Interviewer: What chemical problem does this site pose?

Designer: The target is a carboxypeptidase regulatory-like domain-containing protein from Geobacteraceae. The site is a stretch of strands and neighboring loops where polar side chains mingle with a few hydrophobic ones. A nanobody has to cover the nonpolar surface without leaving buried polar groups unpartnered. All the structures and outcomes here are computed predictions, untested by experiment.

Interviewer: The target sequence is: MSEWEITRHQVAIAGKVTDSTTGRPLPGARISVSGLWDTLELNAALDGHFHVLDLENGTYHVEASMPGSGYGTGIKQVTITRNSEGKIQMAVAELQLACVH

The starting nanobody is: QVQLQESGGGLVQAGGSLRLSCAASGRTISNFFVGWYRQAPGKERELVATINPRGSPLYADSVRGRFTIARDNAKNTVYLQMNSLNPEDTAVYYCNAVFTSGRSASPEEYWGQGTQVTVSS

The two are predicted to dock like this:
């Protein structure tokens, strides 16, 4: 059964994780998305992008890190809403991590 | 409608401490996400610390361990305790409050006017 036959997904957060000095994408960066009650964890792709699907309306904290790499963390606060047709108003989360050795 | 009034900024020597206050009027902000952003000259505004309605904080890496955010719902006020200040903390600090209901098409967002923090070397 294909995923499109089960449900339609909507992107709630589209983001990218980069080195703050060089702008280079940070592959596999760990992403934590925390709402009022729940936390979701995922990893950025090889090009540093990540997507979070189907979040409920609300405000979320987004944190990116590169454990064991000498990078600090990046943070952002985003708010997810839906229009009158139920379509998510996609948030953009661009996170820049500083190398802090 | 909510108005946010920052206070507690000023000039302080490196290694010193300041406590910023964000007092809200008009409505209770106990169910708002409340945070502090800062903007130094020539730089983009950045999130410093935020606290959710349940009291869970989040800190930028550059301030973690030095700054503490806390809310006092009885006083309708959020505080930022800033310790071990260094010149890189020099900026205008803005209070921000956000509320989103699950049934609203638009979130409520409010900003203060900002308070200057200057850390001398």
């Amino acid at each position: 059964m294909s995923e499109w036959e089960i449900t339609r997904h909507q992107v709630a957060i589209a983001g990218k994780v980069t080195d703050s000095t060089t702008g280079r994408p940070l592959p596999g960066a760990r992403i934590s998305v925390s709402g009022l009650w729940d936390t979701l964890e995922l990893n950025a792709a090889l090009d540093g992008h990540f997507h979070v699907l189907d979040l409920e309306n609300g405000t979320y904290h987004v944190e990116a890190s590169m454990p064991g790499s000498g990078y600090g963390t990046g943070i952002k606060q985003v708010t997810i809403t839906r229009n009158s047709e139920g379509k998510i108003q996609m948030a953009v989360a661009e996170l820049q991590l500083a190398c802090v050795h | 409608q909510v108005q946010l009034q920052e206070s507690g900024g000023g000039l302080v020597q490196a290694g010193g401490s300041l406590r910023l206050s964000c007092a809200a009027s008009g409505r209770t902000i106990s169910n708002f996400f409340v945070g502090w952003y800062r903007q130094a000259p020539g730089k983009e505004r950045e999130l410093v610390a935020t606290i959710n309605p349940r009291g869970s904080p989040l800190y930028a890496d550059s301030v973690r361990g030095r700054f503490t955010i806390a809310r006092d719902n009885a006083k309708n006020t959020v505080y930022l305790q800033m310790n071990s200040l260094n010149p890189e903390d020099t900026a205008v600090y803005y209070c921000n409050a956000v509320f989103t209901s699950g049934r609203s098409a638009s979130p409520e967002e409010y900003w203060g006017q900002g308070t200057q923090v200057t850390v001398s070397s």

How do they meet?

Designer: Numbering is sequential along each chain, with no antibody scheme. The binder's CDR1, CDR2 and framework lie across the target's strands, around His61, Ile75 and Gln77. CDR2 also reaches the target's Leu36 and Trp37, while CDR3 runs past its Asn57 and Thr81. Each round mutates the binder and compares the result with the parent sequence, the best design so far.

Interviewer: Do F33H and L58Y together give better predicted affinity than the parent sequence has?

Designer: No, far poorer predicted affinity. The binder's Phe33, in CDR1, rests against the target's Thr59, His61 and Gln77, and its Leu58, in CDR2, against His61 and Ile75. The variant has no reliable placement on the target. Both mutations add polar groups to packed surfaces, which may be costly, but their effects can't be separated.

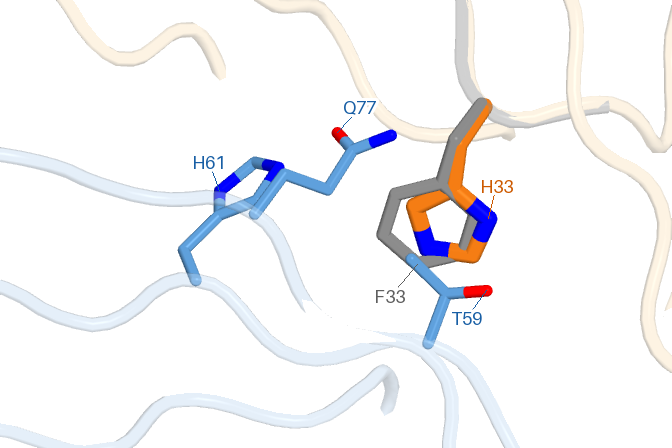
F33H, from the variant overlaid on the earlier pose, near the target's Thr59, His61 and Gln77, with the old side chain gray, the new one orange and target residues blue. Dashes in these pictures mark polar contacts in a single prediction; the text counts only contacts that most of the models share.

Interviewer: What is the expected binding outcome of F33Q alone?

Designer: Probably greatly diminished binding. The model no longer settles on a bound arrangement. Glutamine might seem suited to the target's polar Thr59, His61 and Gln77, but I infer that they are better served by a flat, nonpolar ring lying against them than by a flexible amide.

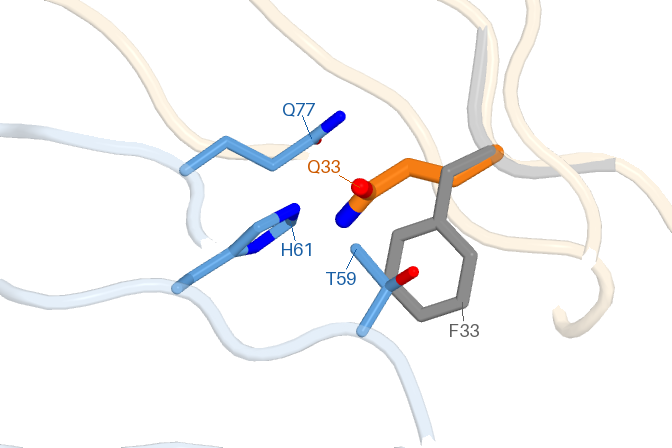
F33Q overlaid on the earlier pose, with the target's Thr59, His61 and Gln77.

Interviewer: Would F33Y with P53M tighten or loosen the grip on the target?

Designer: Loosen it greatly, the model predicts. Tyrosine keeps the ring at binder position 33 but adds a hydroxyl. Methionine replaces the rigid CDR2 proline that touches the target's Leu36. No dependable complex emerges, and either crowding by the hydroxyl or a reshaped loop could be responsible.

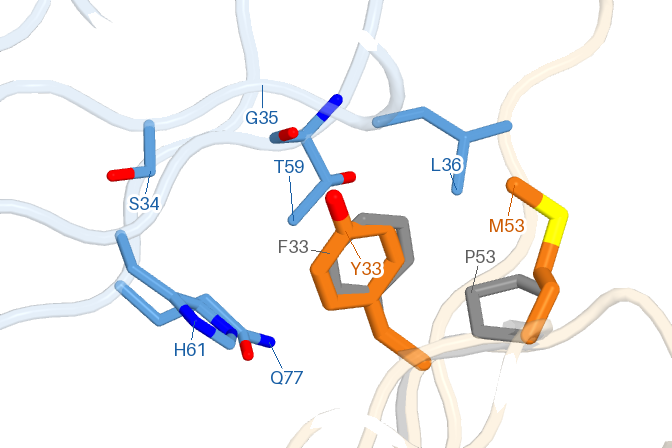
F33Y and P53M overlaid on the earlier pose, with target residues including Leu36, Thr59, His61 and Gln77.

Interviewer: Does L58F with P107L hurt predicted binding?

Designer: Yes, it hurts badly. The binder's Leu58 fits against the target's His61 and Ile75, and its Pro107, in CDR3, against Thr79 and Thr81. With both replaced, the docking becomes uncertain. The new side chains are hydrophobic but larger, so shape may matter more than added nonpolar surface at one or both positions.

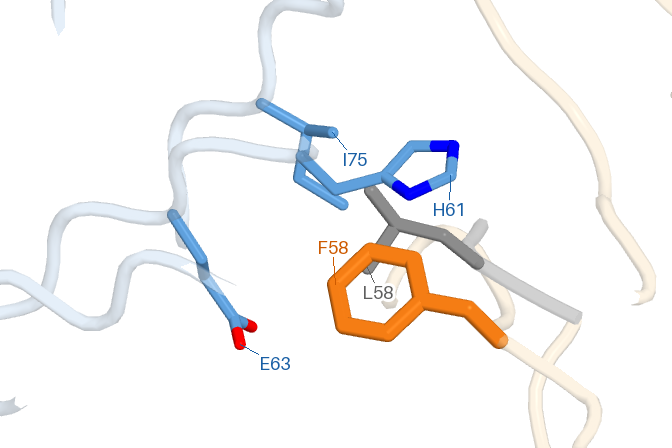
L58F beside the target's His61, Glu63 and Ile75.

Interviewer: Does binding get worse or better with T50R and S101R?

Designer: Much worse, most likely. The binder's Thr50, in CDR2, touches the target's His61 and hydrogen-bonds to Gln77, whereas Ser101, in CDR3, has no lasting contact. The variant finds no convincing position. I suspect a long, charged arginine cannot fit in the space of Thr50, though this pair doesn't isolate that.

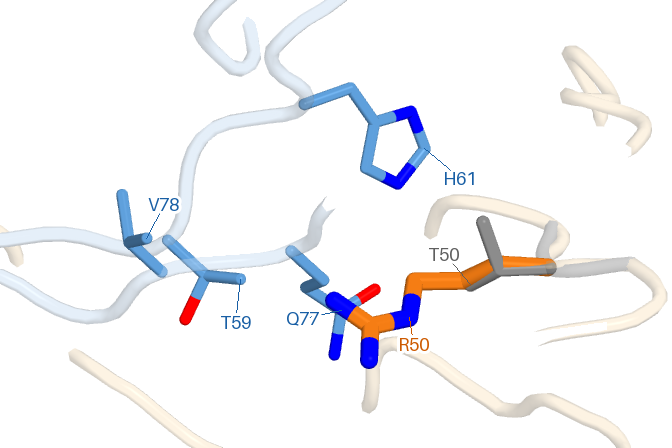
T50R overlaid on the earlier pose, with the target's Thr59, His61, Gln77 and Val78.

Interviewer: Does the P107G variant outperform the parent sequence at binding?

Designer: No, it is predicted to underperform. The proline ring lies against the target's Thr79 and Thr81, and glycine keeps no persistent contact there. Losing the ring probably costs both packing and loop stiffness. The starting design remains the parent sequence.

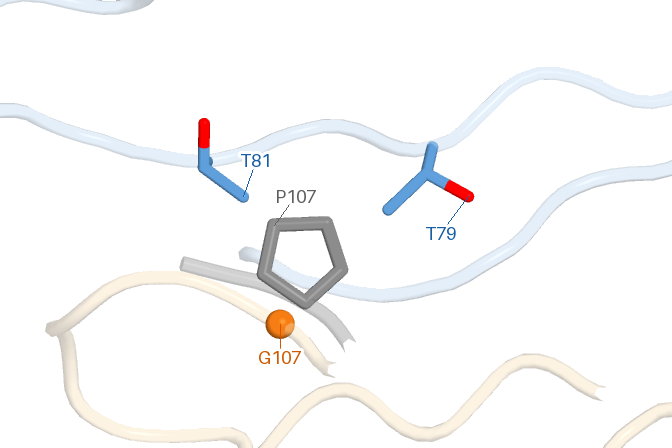
P107G beside the target's Thr79 and Thr81.

Interviewer: Do G102P and S104A, both in CDR3, give better predicted affinity?

Designer: Yes, better predicted affinity, and both carry forward. Binder position 102 keeps its backbone hydrogen bond to the target's Asn57. Ser104 only grazed that residue, but Ala104 forms a backbone hydrogen bond to it. The binder's Thr100 also gains a hydrogen bond to the target's Thr59. The loop may now present its backbone better, though neither mutation can take the credit alone.

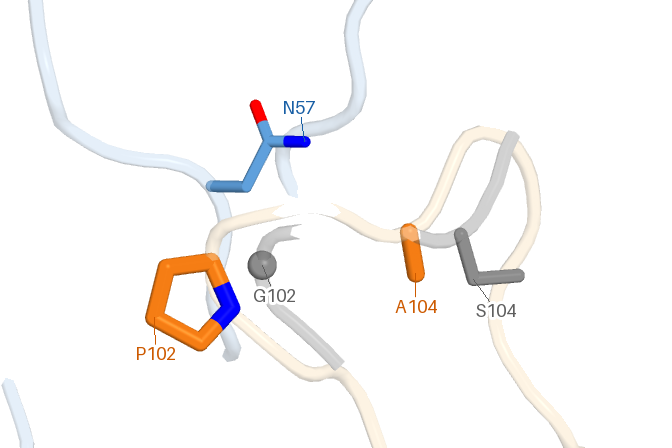
G102P and S104A beside the target's Asn57.

Interviewer: What binding outcome is expected from F33G?

Designer: Probably sharply diminished binding. Glycine removes the whole side chain that covered the target's Thr59, His61 and Gln77, and no credible bound structure remains. Together with the glutamine result, that suggests the binder's Phe33 is an anchor.

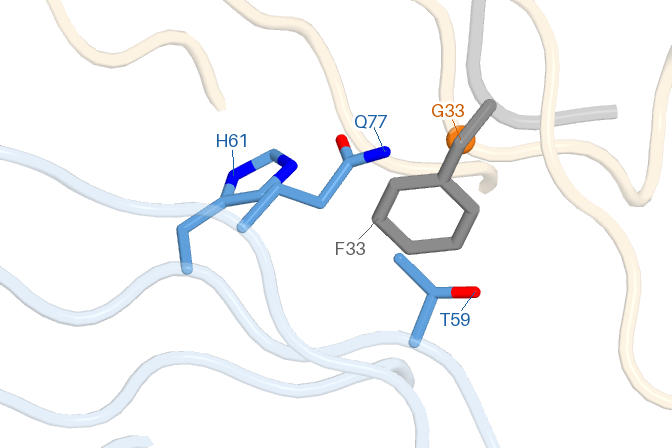
F33G beside the target's Thr59, His61 and Gln77.

Interviewer: Would P102T tighten or loosen the modelled grip?

Designer: Neither, likely. Threonine preserves the backbone hydrogen bond to the target's Asn57, and the binder's Phe33 picks up contact with the target's Leu36 to no evident benefit. The backbone interaction apparently doesn't require a proline ring. The parent sequence keeps Pro102.

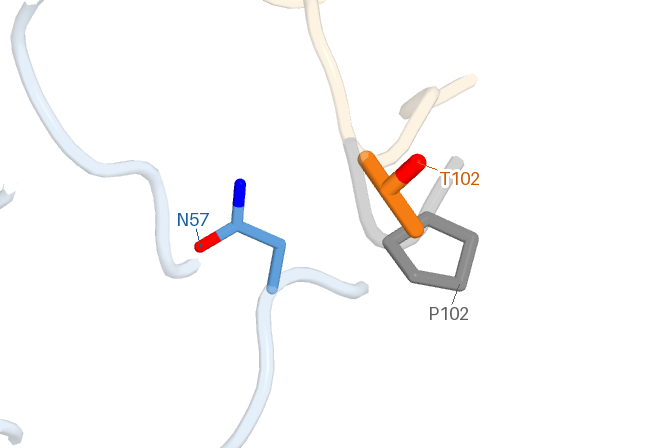
P102T beside the target's Asn57.

Interviewer: Does A105E hurt the binder's predicted binding?

Designer: No, it helps, and it joins the parent sequence. Ala105, in CDR3, only brushed the target's Thr81 and Arg82. Glu105 makes a backbone hydrogen bond to Thr81, lies along Asn83 and Ser84, and hydrogen-bonds to the backbone of Ser84. Its reach and polarity seem to suit this loop, although no salt bridge to Arg82 appears. The gain comes despite the binder's Thr100 losing its hydrogen bond to the target's Thr59.

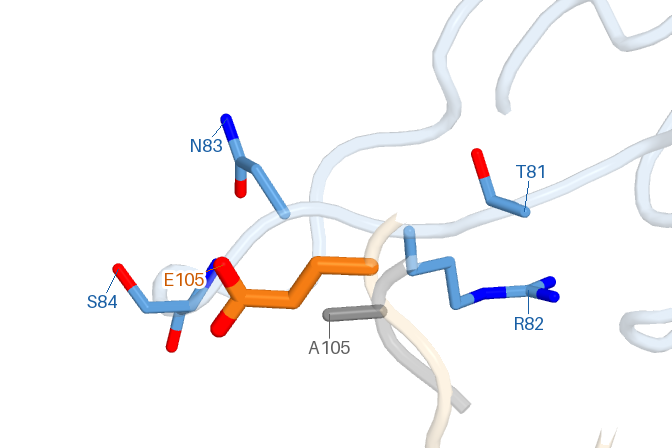
A105E beside the target's Thr81, Arg82, Asn83 and Ser84.

Interviewer: Is binding worse or better with T100V?

Designer: Better, most likely, so Val100 is kept. Both side chains at this CDR3 position sit against the target's Asn57, Gly58 and Thr79, so the contacts alone don't explain the gain. Valine has nearly the shape of threonine, with a methyl replacing the hydroxyl. Since that hydroxyl no longer has a partner on the target, a nonpolar group is plausibly cheaper to bury.

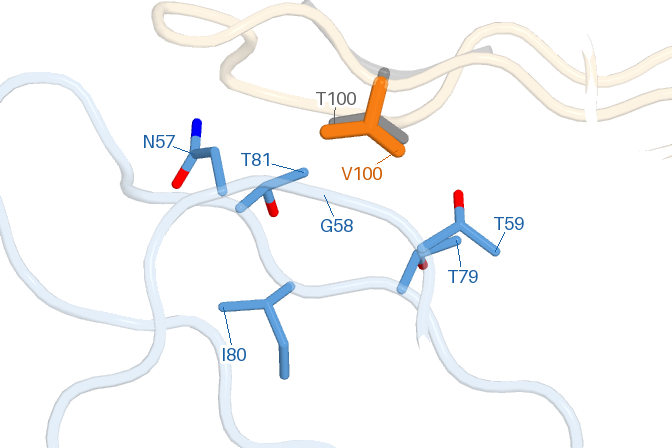
T100V among target residues including Asn57, Gly58, Thr59 and Thr79.

Interviewer: Does the R103S variant outperform the parent sequence?

Designer: No, they are predicted to perform alike, and Arg103 stays. Arginine and serine both merely skim the target's Asn57 from this CDR3 position. Removing so much length and a positive charge with little effect suggests the side chain mostly faces solvent.

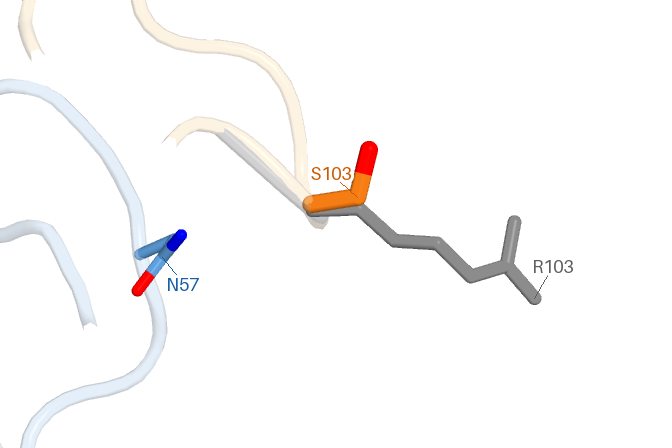
R103S beside the target's Asn57.

Interviewer: Does S106H give better predicted affinity than the parent sequence has?

Designer: No, about equal predicted affinity, so it isn't adopted. The binder's Ser106, in CDR3, makes only glancing contact with the target's Thr81. The larger histidine ring does the same and finds no new partner.

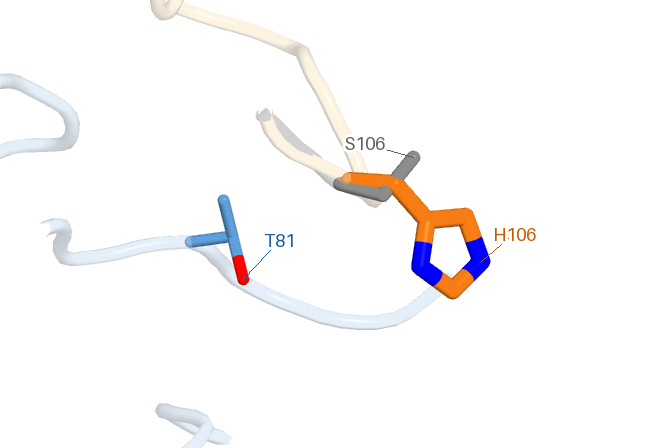
S106H beside the target's Thr81.

Interviewer: What is the expected outcome of A104Y?

Designer: Probably diminished binding. The backbone hydrogen bond from the binder's Ala104 to the target's Asn57 gives way to a faint touch, and the one from the binder's Pro102 disappears too. I infer that accommodating the bulky ring pulls this stretch of CDR3 out of alignment.

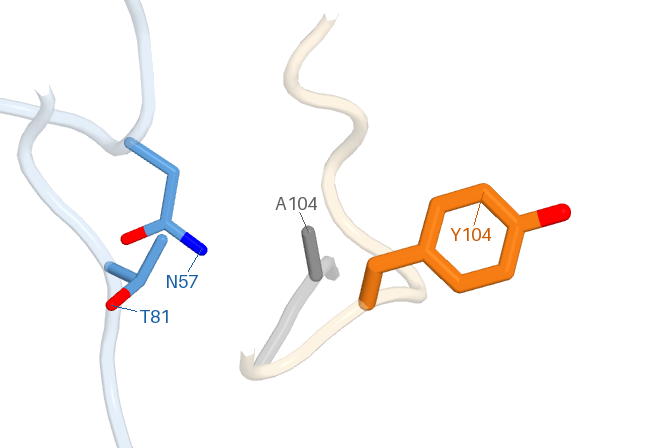
A104Y beside the target's Asn57 and Thr81.

Interviewer: Would S106T tighten or loosen the predicted grip?

Designer: Neither, likely, and the parent sequence stands. Threonine keeps serine's hydroxyl and adds a methyl, yet remains just at the edge of the target's Thr81. The extra carbon apparently has nothing to nestle against.

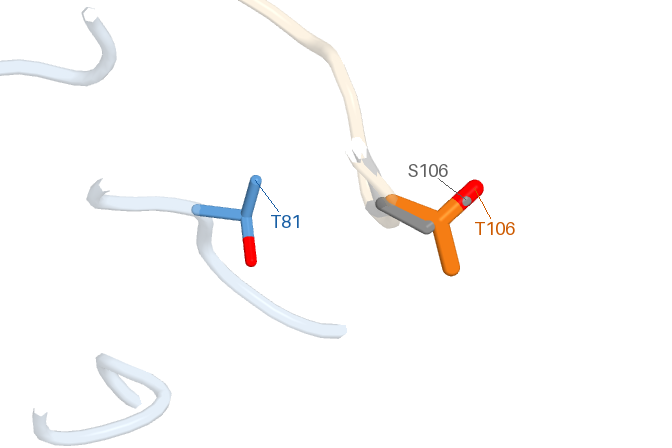
S106T beside the target's Thr81.

Interviewer: Does S106R hurt binding?

Designer: No, predicted binding is essentially unchanged, so Ser106 stays. Even arginine's reach and charge leave only the same marginal contact with the target's Thr81. This binder position seems to tolerate varied chemistry because it contributes so little to the interface.

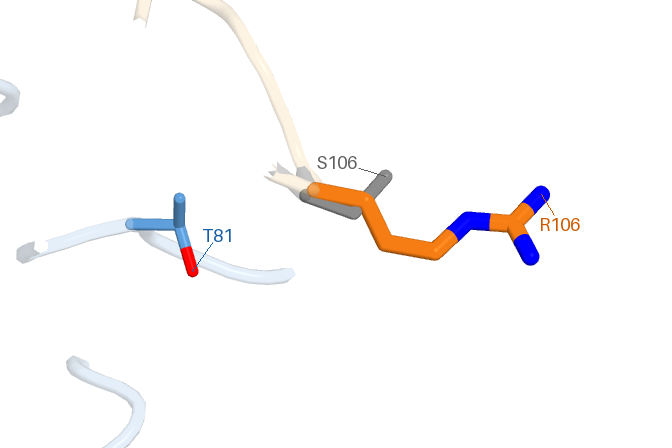
S106R beside the target's Thr81.

Interviewer: Does binding get worse or better with A104E?

Designer: Worse, most likely, so Ala104 stays. Glutamate loses the backbone hydrogen bond to the target's Asn57 and hardly meets that residue. A new hydrogen bond from the binder's Thr50 to the target's His61 doesn't compensate. Serine, tyrosine and glutamate all lack alanine's bond here, which suggests a small, nonpolar side chain lets the backbone approach best.

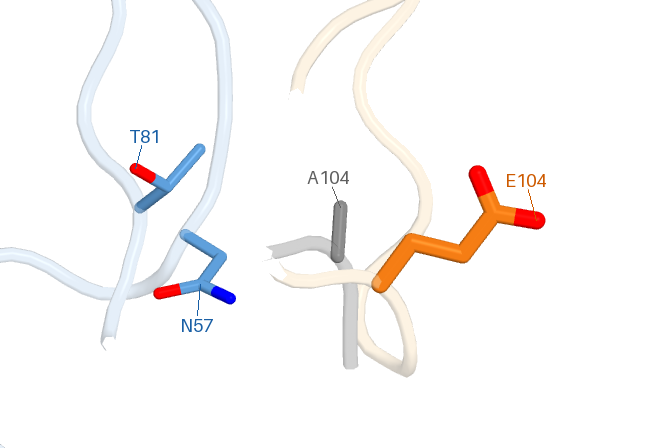
A104E beside the target's Asn57 and Thr81.

Interviewer: Which design comes out best overall?

Designer: The one carrying T100V, G102P, S104A and A105E, all in CDR3. It is predicted to bind far better than the start, with a confidently modelled interface.

Its sequence is: QVQLQESGGGLVQAGGSLRLSCAASGRTISNFFVGWYRQAPGKERELVATINPRGSPLYADSVRGRFTIARDNAKNTVYLQMNSLNPEDTAVYYCNAVFVSPRAESPEEYWGQGTQVTVSS

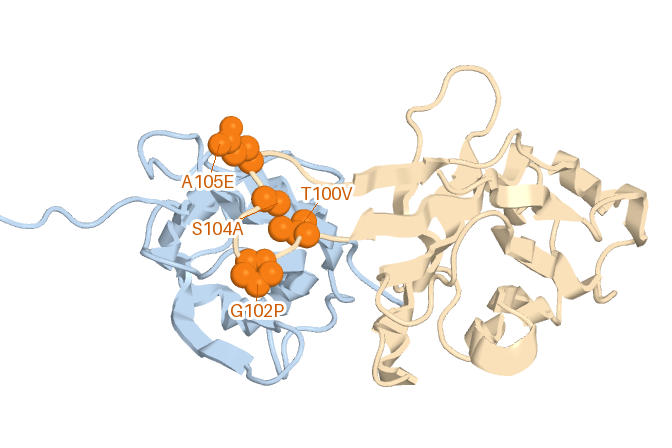
The whole final complex, with the target pale blue, the binder pale orange and the side chains that differ from the start as orange spheres.

Interviewer: So what does this target want from a binder?

Designer: The predictions favor phenylalanine at binder position 33, over the target's Thr59, His61 and Gln77. They also favor retaining the binder's Thr50, Pro53 and Leu58, though those change only in paired mutations. The binder's Leu47, Arg54, Asp61 and Arg64 make contacts too, but are never varied.

In CDR3, they favor nonpolar Val100 against the target's Gly58 and Thr79, and backbone hydrogen bonds to its Asn57 from position 102, where proline or threonine serves, and from a small Ala104. Glu105 suits the target loop from Thr81 to Ser84, and Pro107 supplies a compact ring against Thr79. Binder positions 103 and 106 accept the alternatives tried but gain nothing. The changes to avoid are trading the ring at 33 for an amide or an empty space, stripping the ring from 107, and putting bulk or negative charge at 104.